The starting design is a 71-residue minibinder that lays two helices across a mostly loop-built surface of a bacterial GCN5-related N-acetyltransferase. All structures and binding outcomes here are computed, not measured.

Target: MTSTWPKRLHIRPLTTADARDIADWRYGGDWSIYDSRPEDGLLQAADGYWAVTGAEDGSLVGFCCLGFDARVPGLVKAEGVEDLGVGMRPRFTGSGHGPAFAAAVVAFARAHSGKPRLRAVVQSWNTRSLRLFQSLGFVEDGVHVCVEGGREVEYTVLVCG

Starting design: SILREILNVYEPIFFGMRKILRALRQLRAVLGEGNPEVNQAIKDIIKAYKAVRATDNEINRLMDAEERARQ

Co-folded model of the target and the binder:
Amino acid sequence: MTSTWPKRLHIRPLTTADARDIADWRYGGDWSIYDSRPEDGLLQAADGYWAVTGAEDGSLVGFCCLGFDARVPGLVKAEGVEDLGVGMRPRFTGSGHGPAFAAAVVAFARAHSGKPRLRAVVQSWNTRSLRLFQSLGFVEDGVHVCVEGGREVEYTVLVCG
Amino acid sequence: SILREILNVYEPIFFGMRKILRALRQLRAVLGEGNPEVNQAIKDIIKAYKAVRATDNEINRLMDAEERARQ
């Protein structure tokens, strides 16, 4: 069951089985804010979710989301901009795989979206993800604060075009 | 645009539905994962969310098409 990082990535529509797998993902520590328990189909292809898999073994290594679910409360849809969210399987995080993962997802998003720009929002404490997107040409375009779970959460807005 | 104004109404509704779902999940944790009334309430709110979200997805599709036509 334990898989190694695949040599090639494939991106395909998210399935119900993928969503159930993702529901069990736990990141630990301060990263647990990214833990998810998607239930009853809230992560689905119709809502812009895509699975990132190993091309040869089909192993689920991550996902991405294009559109509304990639935004946070109060961040409005912008003309010419596709909103992008990503998530990597926890065991692969921090192991040097981020650049290949993010590059594949960004390339997919550009090809699939047809829009001239991509936007990502990253919690401002998450410097690892911020540096990753910046290495792919994303630049900071402001800060957005919203209330989640009764607490203010600060996001850094990143745009690539 | 009119489509933008419609989205500005719809999107807060979706975040509100997510808050309701979060509250129901917390209730399920207190009452037990097998509570049939709470499980049914969660299924009902998810069904409602998906139905309204399909309309929002169509509005977003129309906005994207309008934008492409101007470019």

The binder's first helix covers target Phe68, Val72 and Pro73, while its second runs from target Asp40 past Asp47 to Lys77 and Glu79. Changed residues always belong to the binder, and their contact partners to the target.

Round 1 changes phenylalanine 14, which rests against target Phe68, to leucine. The variant should bind far more tightly than the start, and becomes the working design. Leu14 still meets Phe68, and binder Arg53 and Asn60 gain hydrogen bonds to the target. The smaller side chain may let both helices settle better.

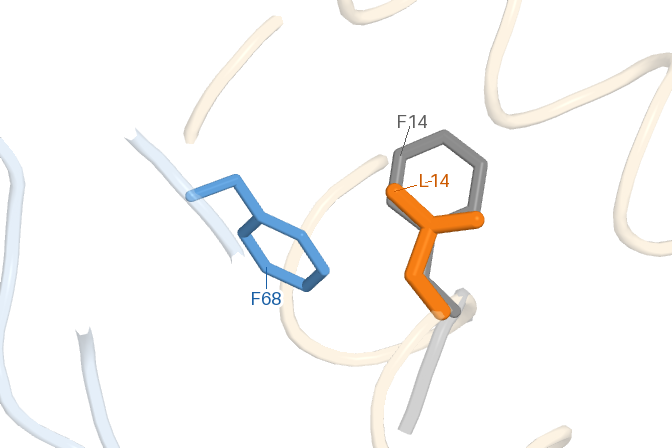
Phenylalanine 14 to leucine beside target Phe68, with the old side chain gray, the new one orange and the target blue. The close-ups each come from a single predicted structure, whose polar contacts are dashed; only those that persist from model to model count as bonds in the text.

Round 2 changes arginines 25 and 70, salt-bridged to target Glu39 and Glu79 respectively, to glutamine. The pair leaves the predicted interaction about the same and is not kept. Gln25 hydrogen-bonds to Glu39 and Gln70 only grazes Glu79, so neither bridge seems essential.

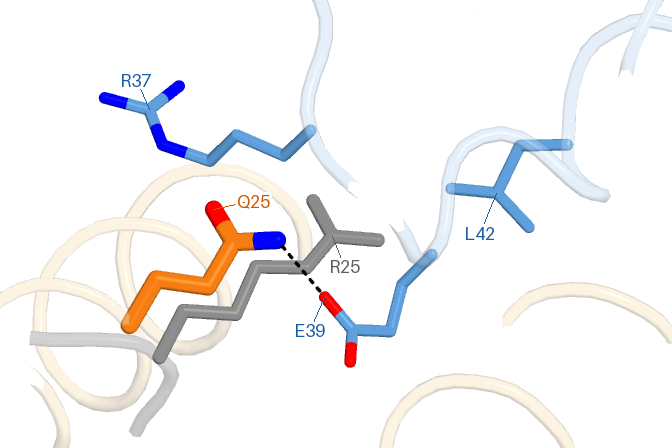
Arginine 25 to glutamine near target Arg37, Glu39 and Leu42.

Round 3 changes asparagine 57 to tyrosine, glutamate 67 to histidine and arginine 70 to tyrosine. The first hydrogen-bonds to target Ala46 and Asp47; the others meet Glu79. On this prediction, binding would be weaker. His67 hydrogen-bonds to Glu79, but Tyr57 loses both bonds and Tyr70 disengages. The lost polar contacts may be responsible.

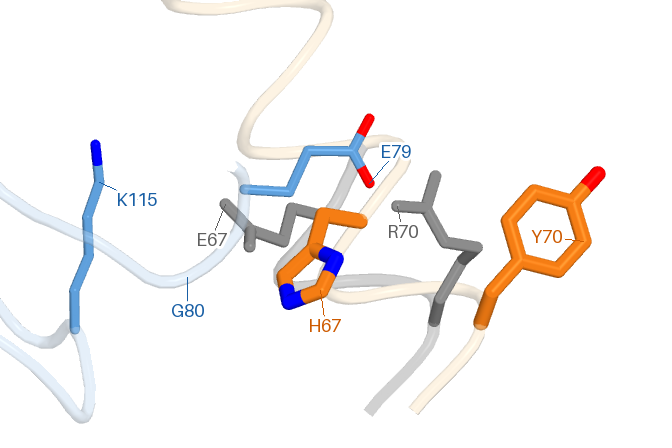
Glutamate 67 to histidine and arginine 70 to tyrosine near target Glu79, Gly80 and Lys115.

Round 4 changes lysine 19, which has no stable partner, to glutamate, and methionine 63, lying against target Lys77, to aspartate. Predicted recognition improves, and both enter the working design. Glu19 reaches Glu148 and the Gly149 backbone, while Asp63 forms a salt bridge with Lys77. Either the added reach or the charge pairing could explain the gain.

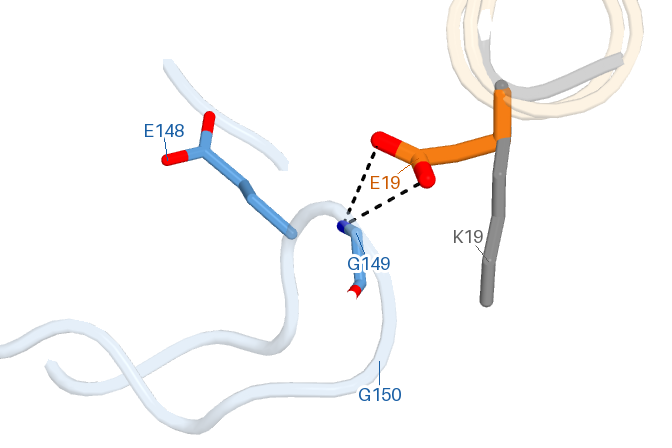
Lysine 19 to glutamate beside target Glu148 and Gly149.

Round 5 changes phenylalanine 15 to tryptophan, glutamate 19 to aspartate and arginine 53 to lysine. These touch, respectively, the target's Phe68 patch, its Gly149 backbone, and Asp47 and Asp69. Modelled binding is diminished. Trp15 and Lys53 keep their partners, but Lys53 lacks arginine's bond to the Asp47 backbone, and Asp19 seems too short to reach the target. The blame cannot be apportioned.

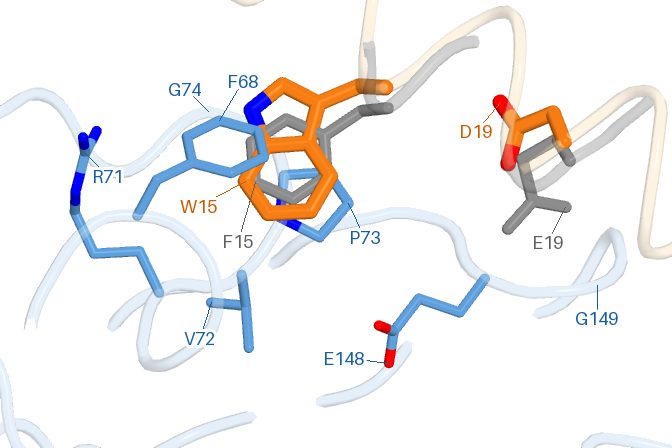
Phenylalanine 15 to tryptophan and glutamate 19 to aspartate with target Phe68, Pro73 and Gly149.

Round 6 changes phenylalanine 15, on the Phe68 patch, to tyrosine, and arginine 22, brushing target Gly149, to threonine. The variant should bind about as well as the working design, which stands. Tyr15 adds a hydrogen bond to the Val72 backbone, Thr22 has no lasting contact, and binder Glu67 loses its bridge to target Lys115. Gains and losses may cancel.

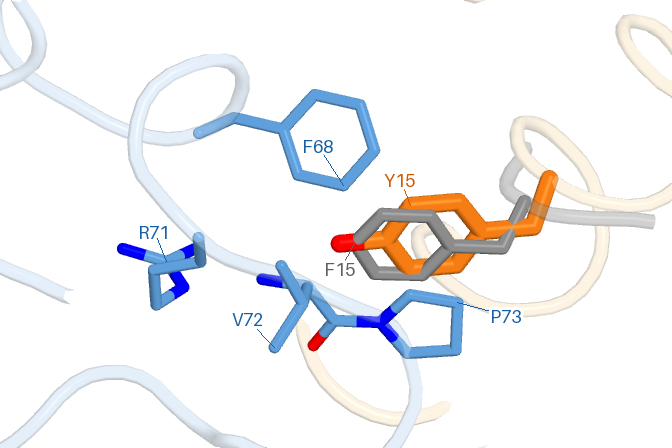
Phenylalanine 15 to tyrosine against target Phe68, Arg71, Val72 and Pro73.

Round 7 combines phenylalanine 15 to tyrosine with arginine 4 to glycine and aspartate 56 to asparagine. Arg4 holds the backbone of target Lys77, and Asp56 skims Phe68. The set leaves the predicted interaction essentially alone and is dropped. Tyr15 again bonds to Val72, Asn56 stays marginal, and Gly4 gives up Lys77, a loss that appears small or compensated.

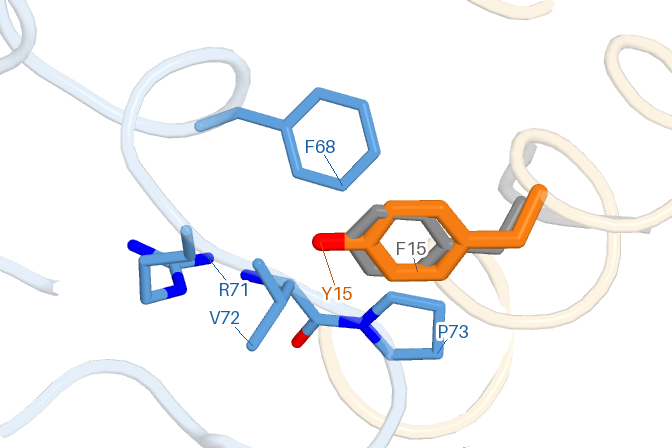
Phenylalanine 15 to tyrosine beside target Val72 and Pro73.

Round 8 changes glutamate 11, salt-bridged to target Arg71, to isoleucine, and arginine 25, against Glu39, to lysine. Binding is predicted to be weaker. Ile11 touches Phe68 and Val76 but cannot pair with Arg71, and Lys25 sits near the positive Arg37. Both electrostatic costs plausibly contribute.

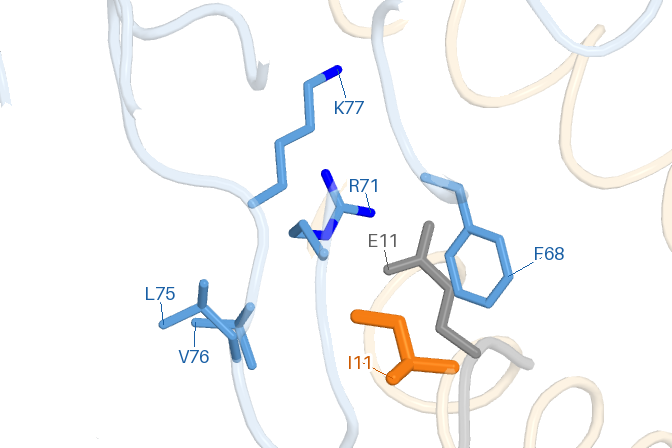
Glutamate 11 to isoleucine among target Phe68, Arg71 and Val76.

Round 9 changes phenylalanine 15 to tyrosine, aspartate 56 to tyrosine and asparagine 60 to aspartate. Phe15 covers target Phe68, Asp56 hardly reaches it, and Asn60 hydrogen-bonds to Lys77. Computed recognition improves, and all three are carried forward. Tyr15 bonds to the Val72 backbone, Tyr56 lies against Phe68 and hydrogen-bonds to Arg71, and Asp60 bridges to Lys77. Since Tyr15 also appears in two neutral variants, the other two changes are likelier contributors, though neither is isolated.

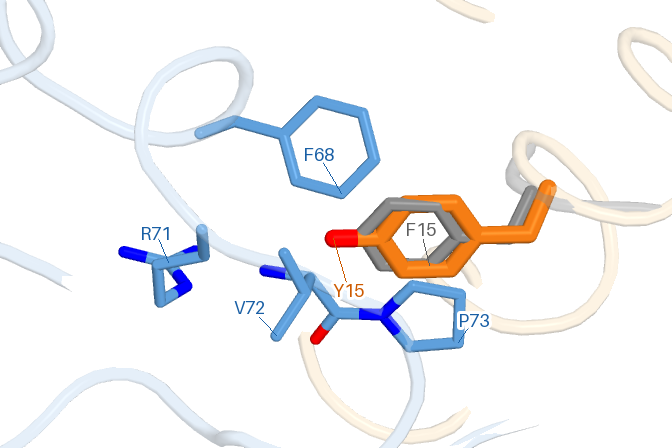
Phenylalanine 15 to tyrosine with target Phe68, Arg71, Val72 and Pro73.

Round 10 changes asparagine 8, which touches target Val76, to methionine. Predicted binding is preserved, and asparagine stays. Met8 only brushes Val76, so its hydrophobic side chain probably buries little extra surface.

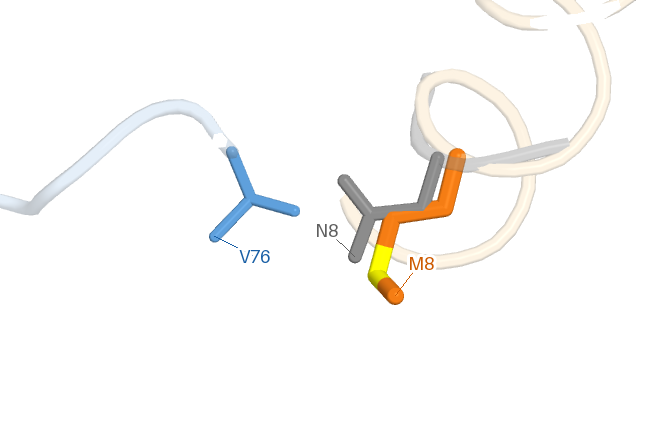
Asparagine 8 to methionine beside target Val76.

Round 11 changes glutamate 19, bonded to the backbone of target Gly149, back to lysine. The variant should bind about as tightly as the working design, which keeps glutamate. Lys19 finds no stable partner. That suggests Asp63 matters more in round 4, although the surrounding design now differs.

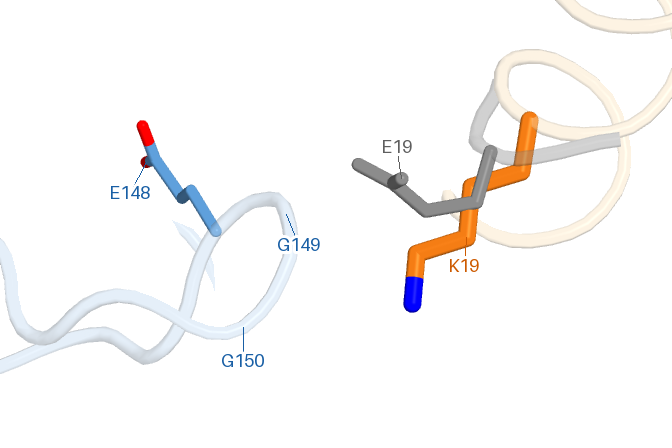
Glutamate 19 to lysine near target Glu148 and Gly149.

Round 12 changes aspartate 64, which bridges target Lys77 and Lys115, to serine, and glutamate 67, beside Glu79 and bonded to Gly80, to lysine. The pair weakens the modelled interaction. Lys67 gains a salt bridge with Glu79, but Ser64 holds neither lysine, and binder Asp63 also loses its bridge. Disrupting this acidic cluster probably costs more than the new pairing returns.

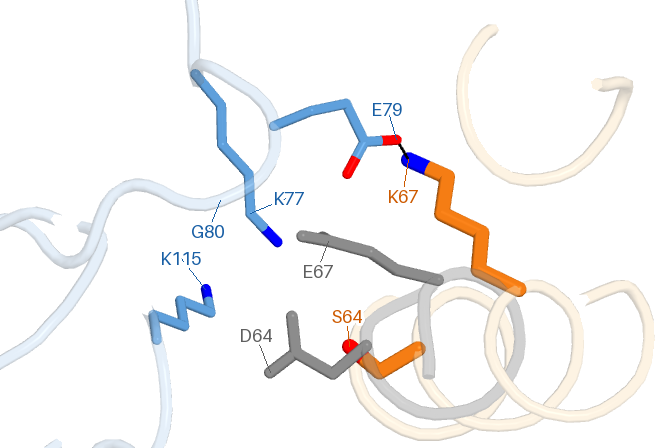
Glutamate 67 to lysine and aspartate 64 to serine near target Lys77, Glu79 and Lys115.

Round 13 changes glutamate 33 to glutamine. This loop residue pairs with target Arg37 in the starting design but has no regular partner now. On this prediction, binding would be little different, so glutamate stays. Gln33 is also unengaged, which presumably makes the charge here unimportant.

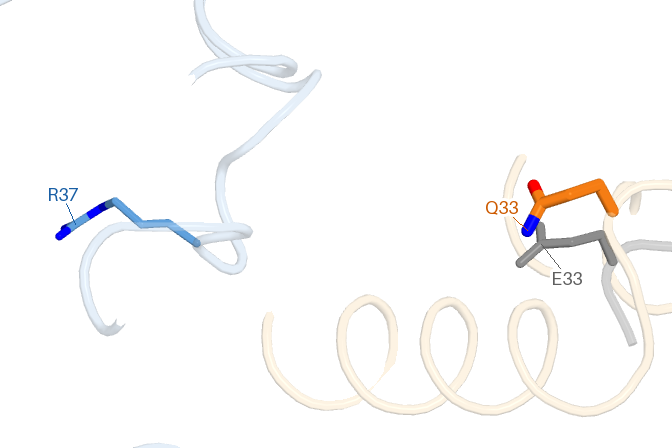
Glutamate 33 to glutamine with target Arg37.

Round 14 changes lysine 50, resting on target Gly41, to arginine. Predicted recognition roughly equals that of the working design, which stands. Arg50 hydrogen-bonds to Gln44 and bridges to Asp47; the contacts do not explain why this brings no gain.

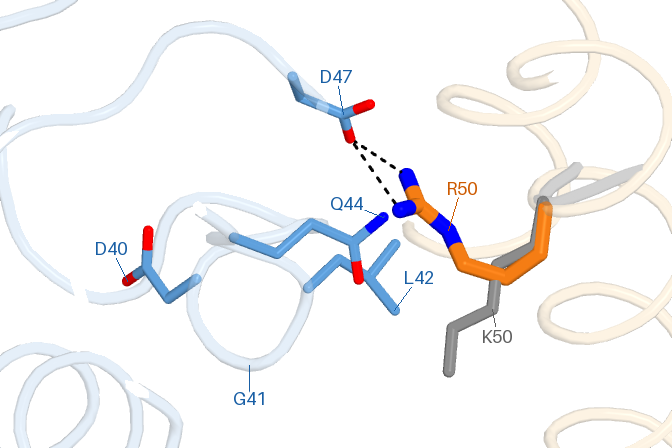
Lysine 50 to arginine near target Gly41, Gln44 and Asp47.

Round 15 changes glutamate 11, paired with target Arg71, to aspartate, and arginine 53, paired with Asp47 and Asp69, to lysine. Expected binding is preserved, and neither is adopted. Asp11 loses touch with Phe68 and Lys53 lacks the backbone bond, but the salt bridges survive. Charge seems to matter more than exact shape, and Lys53 alone is unlikely to explain round 5.

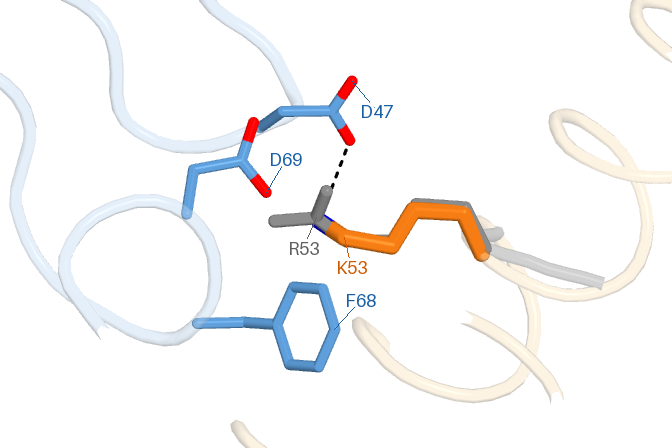
Arginine 53 to lysine among target Asp47, Phe68 and Asp69.

Round 16 changes arginine 22, now against target Gly149, to methionine. The variant should bind about as well as the working design and is set aside. Met22 merely grazes Arg37, another sign that contact with the Gly149 loop is optional.

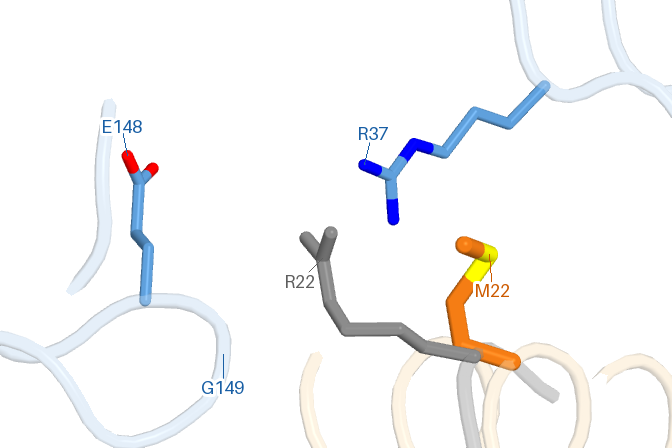
Arginine 22 to methionine with target Arg37, Glu148 and Gly149.

Round 17 changes isoleucine 46 to lysine, arginine 53 to tyrosine and aspartate 60 to tyrosine. Ile46 touches target Asp40, Arg53 bridges Asp47 and Asp69, and Asp60 bridges Lys77. The set greatly weakens the predicted interaction. The binder cannot be placed reliably, so its new contacts are unknown. Replacing two paired charges with bulky rings is a plausible cause.

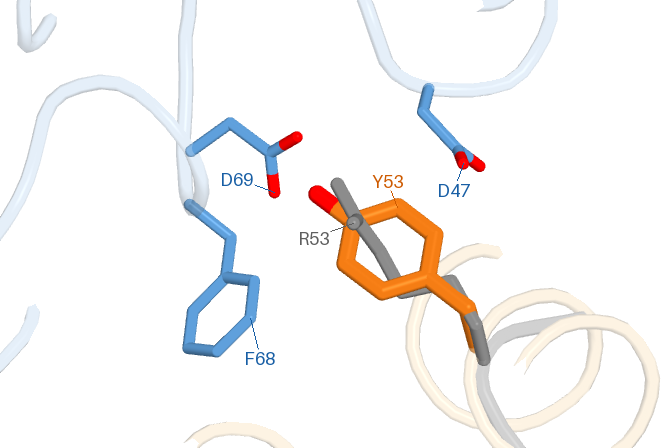
Arginine 53 to tyrosine near target Asp47, Phe68 and Asp69, with the variant laid onto the working design's pose.

Round 18 changes tyrosine 15 to isoleucine, leucine 21 to lysine and arginine 53 to leucine. Tyr15 covers target Phe68, Val72 and Pro73, Leu21 skims Leu42, and Arg53 holds Asp47 and Asp69. On this prediction, binding would be weaker. The binder shifts: Ile15 keeps only Phe68, Lys21 has no partner, and Leu53 touches Asp47 and Phe68 without salt bridges. Losing the ring and the charge may both contribute.

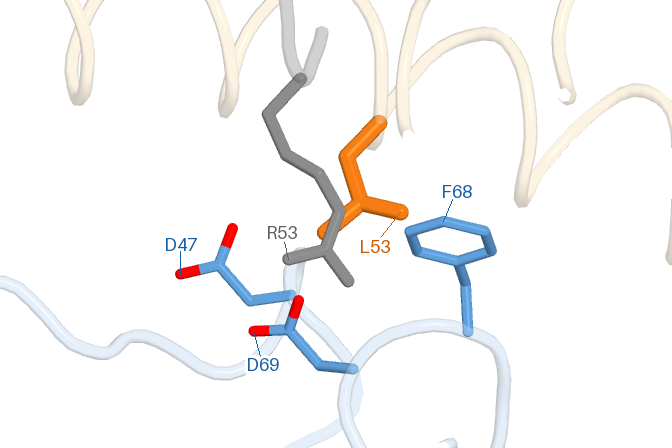
Arginine 53 to leucine among target Asp47, Phe68 and Asp69.

The best design overall is the one from round 9, predicted to bind far better than the start. It carries Leu14, Tyr15, Glu19, Tyr56, Asp60 and Asp63.

Final design: SILREILNVYEPILYGMREILRALRQLRAVLGEGNPEVNQAIKDIIKAYKAVRATYNEIDRLDDAEERARQ

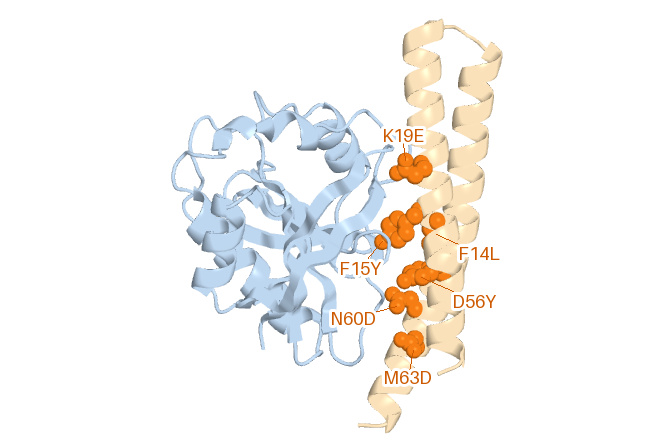
The final complex, with the target pale blue, the binder pale orange and side chains that differ from the start as orange spheres.

The predictions favor a binder that surrounds target Phe68 with hydrophobic side chains and matches the charges on either side. Leucine rather than phenylalanine at binder position 14 is the clearest single preference. Aromatic rings at 15 and 56 fit the same patch, though the evidence for them comes from combined changes. Position 11 favors an acid facing target Arg71, position 53 arginine or lysine facing Asp47 and Asp69, and positions 60, 63 and 64 aspartates around Lys77 and Lys115. Binder positions 8, 19, 22, 33 and 50 each tolerate a single change with little predicted effect. The thing to avoid is trading the central charge pairs for neutral side chains: every variant that removes the charge at 11, 53 or 64, always alongside other changes, is predicted to bind less well.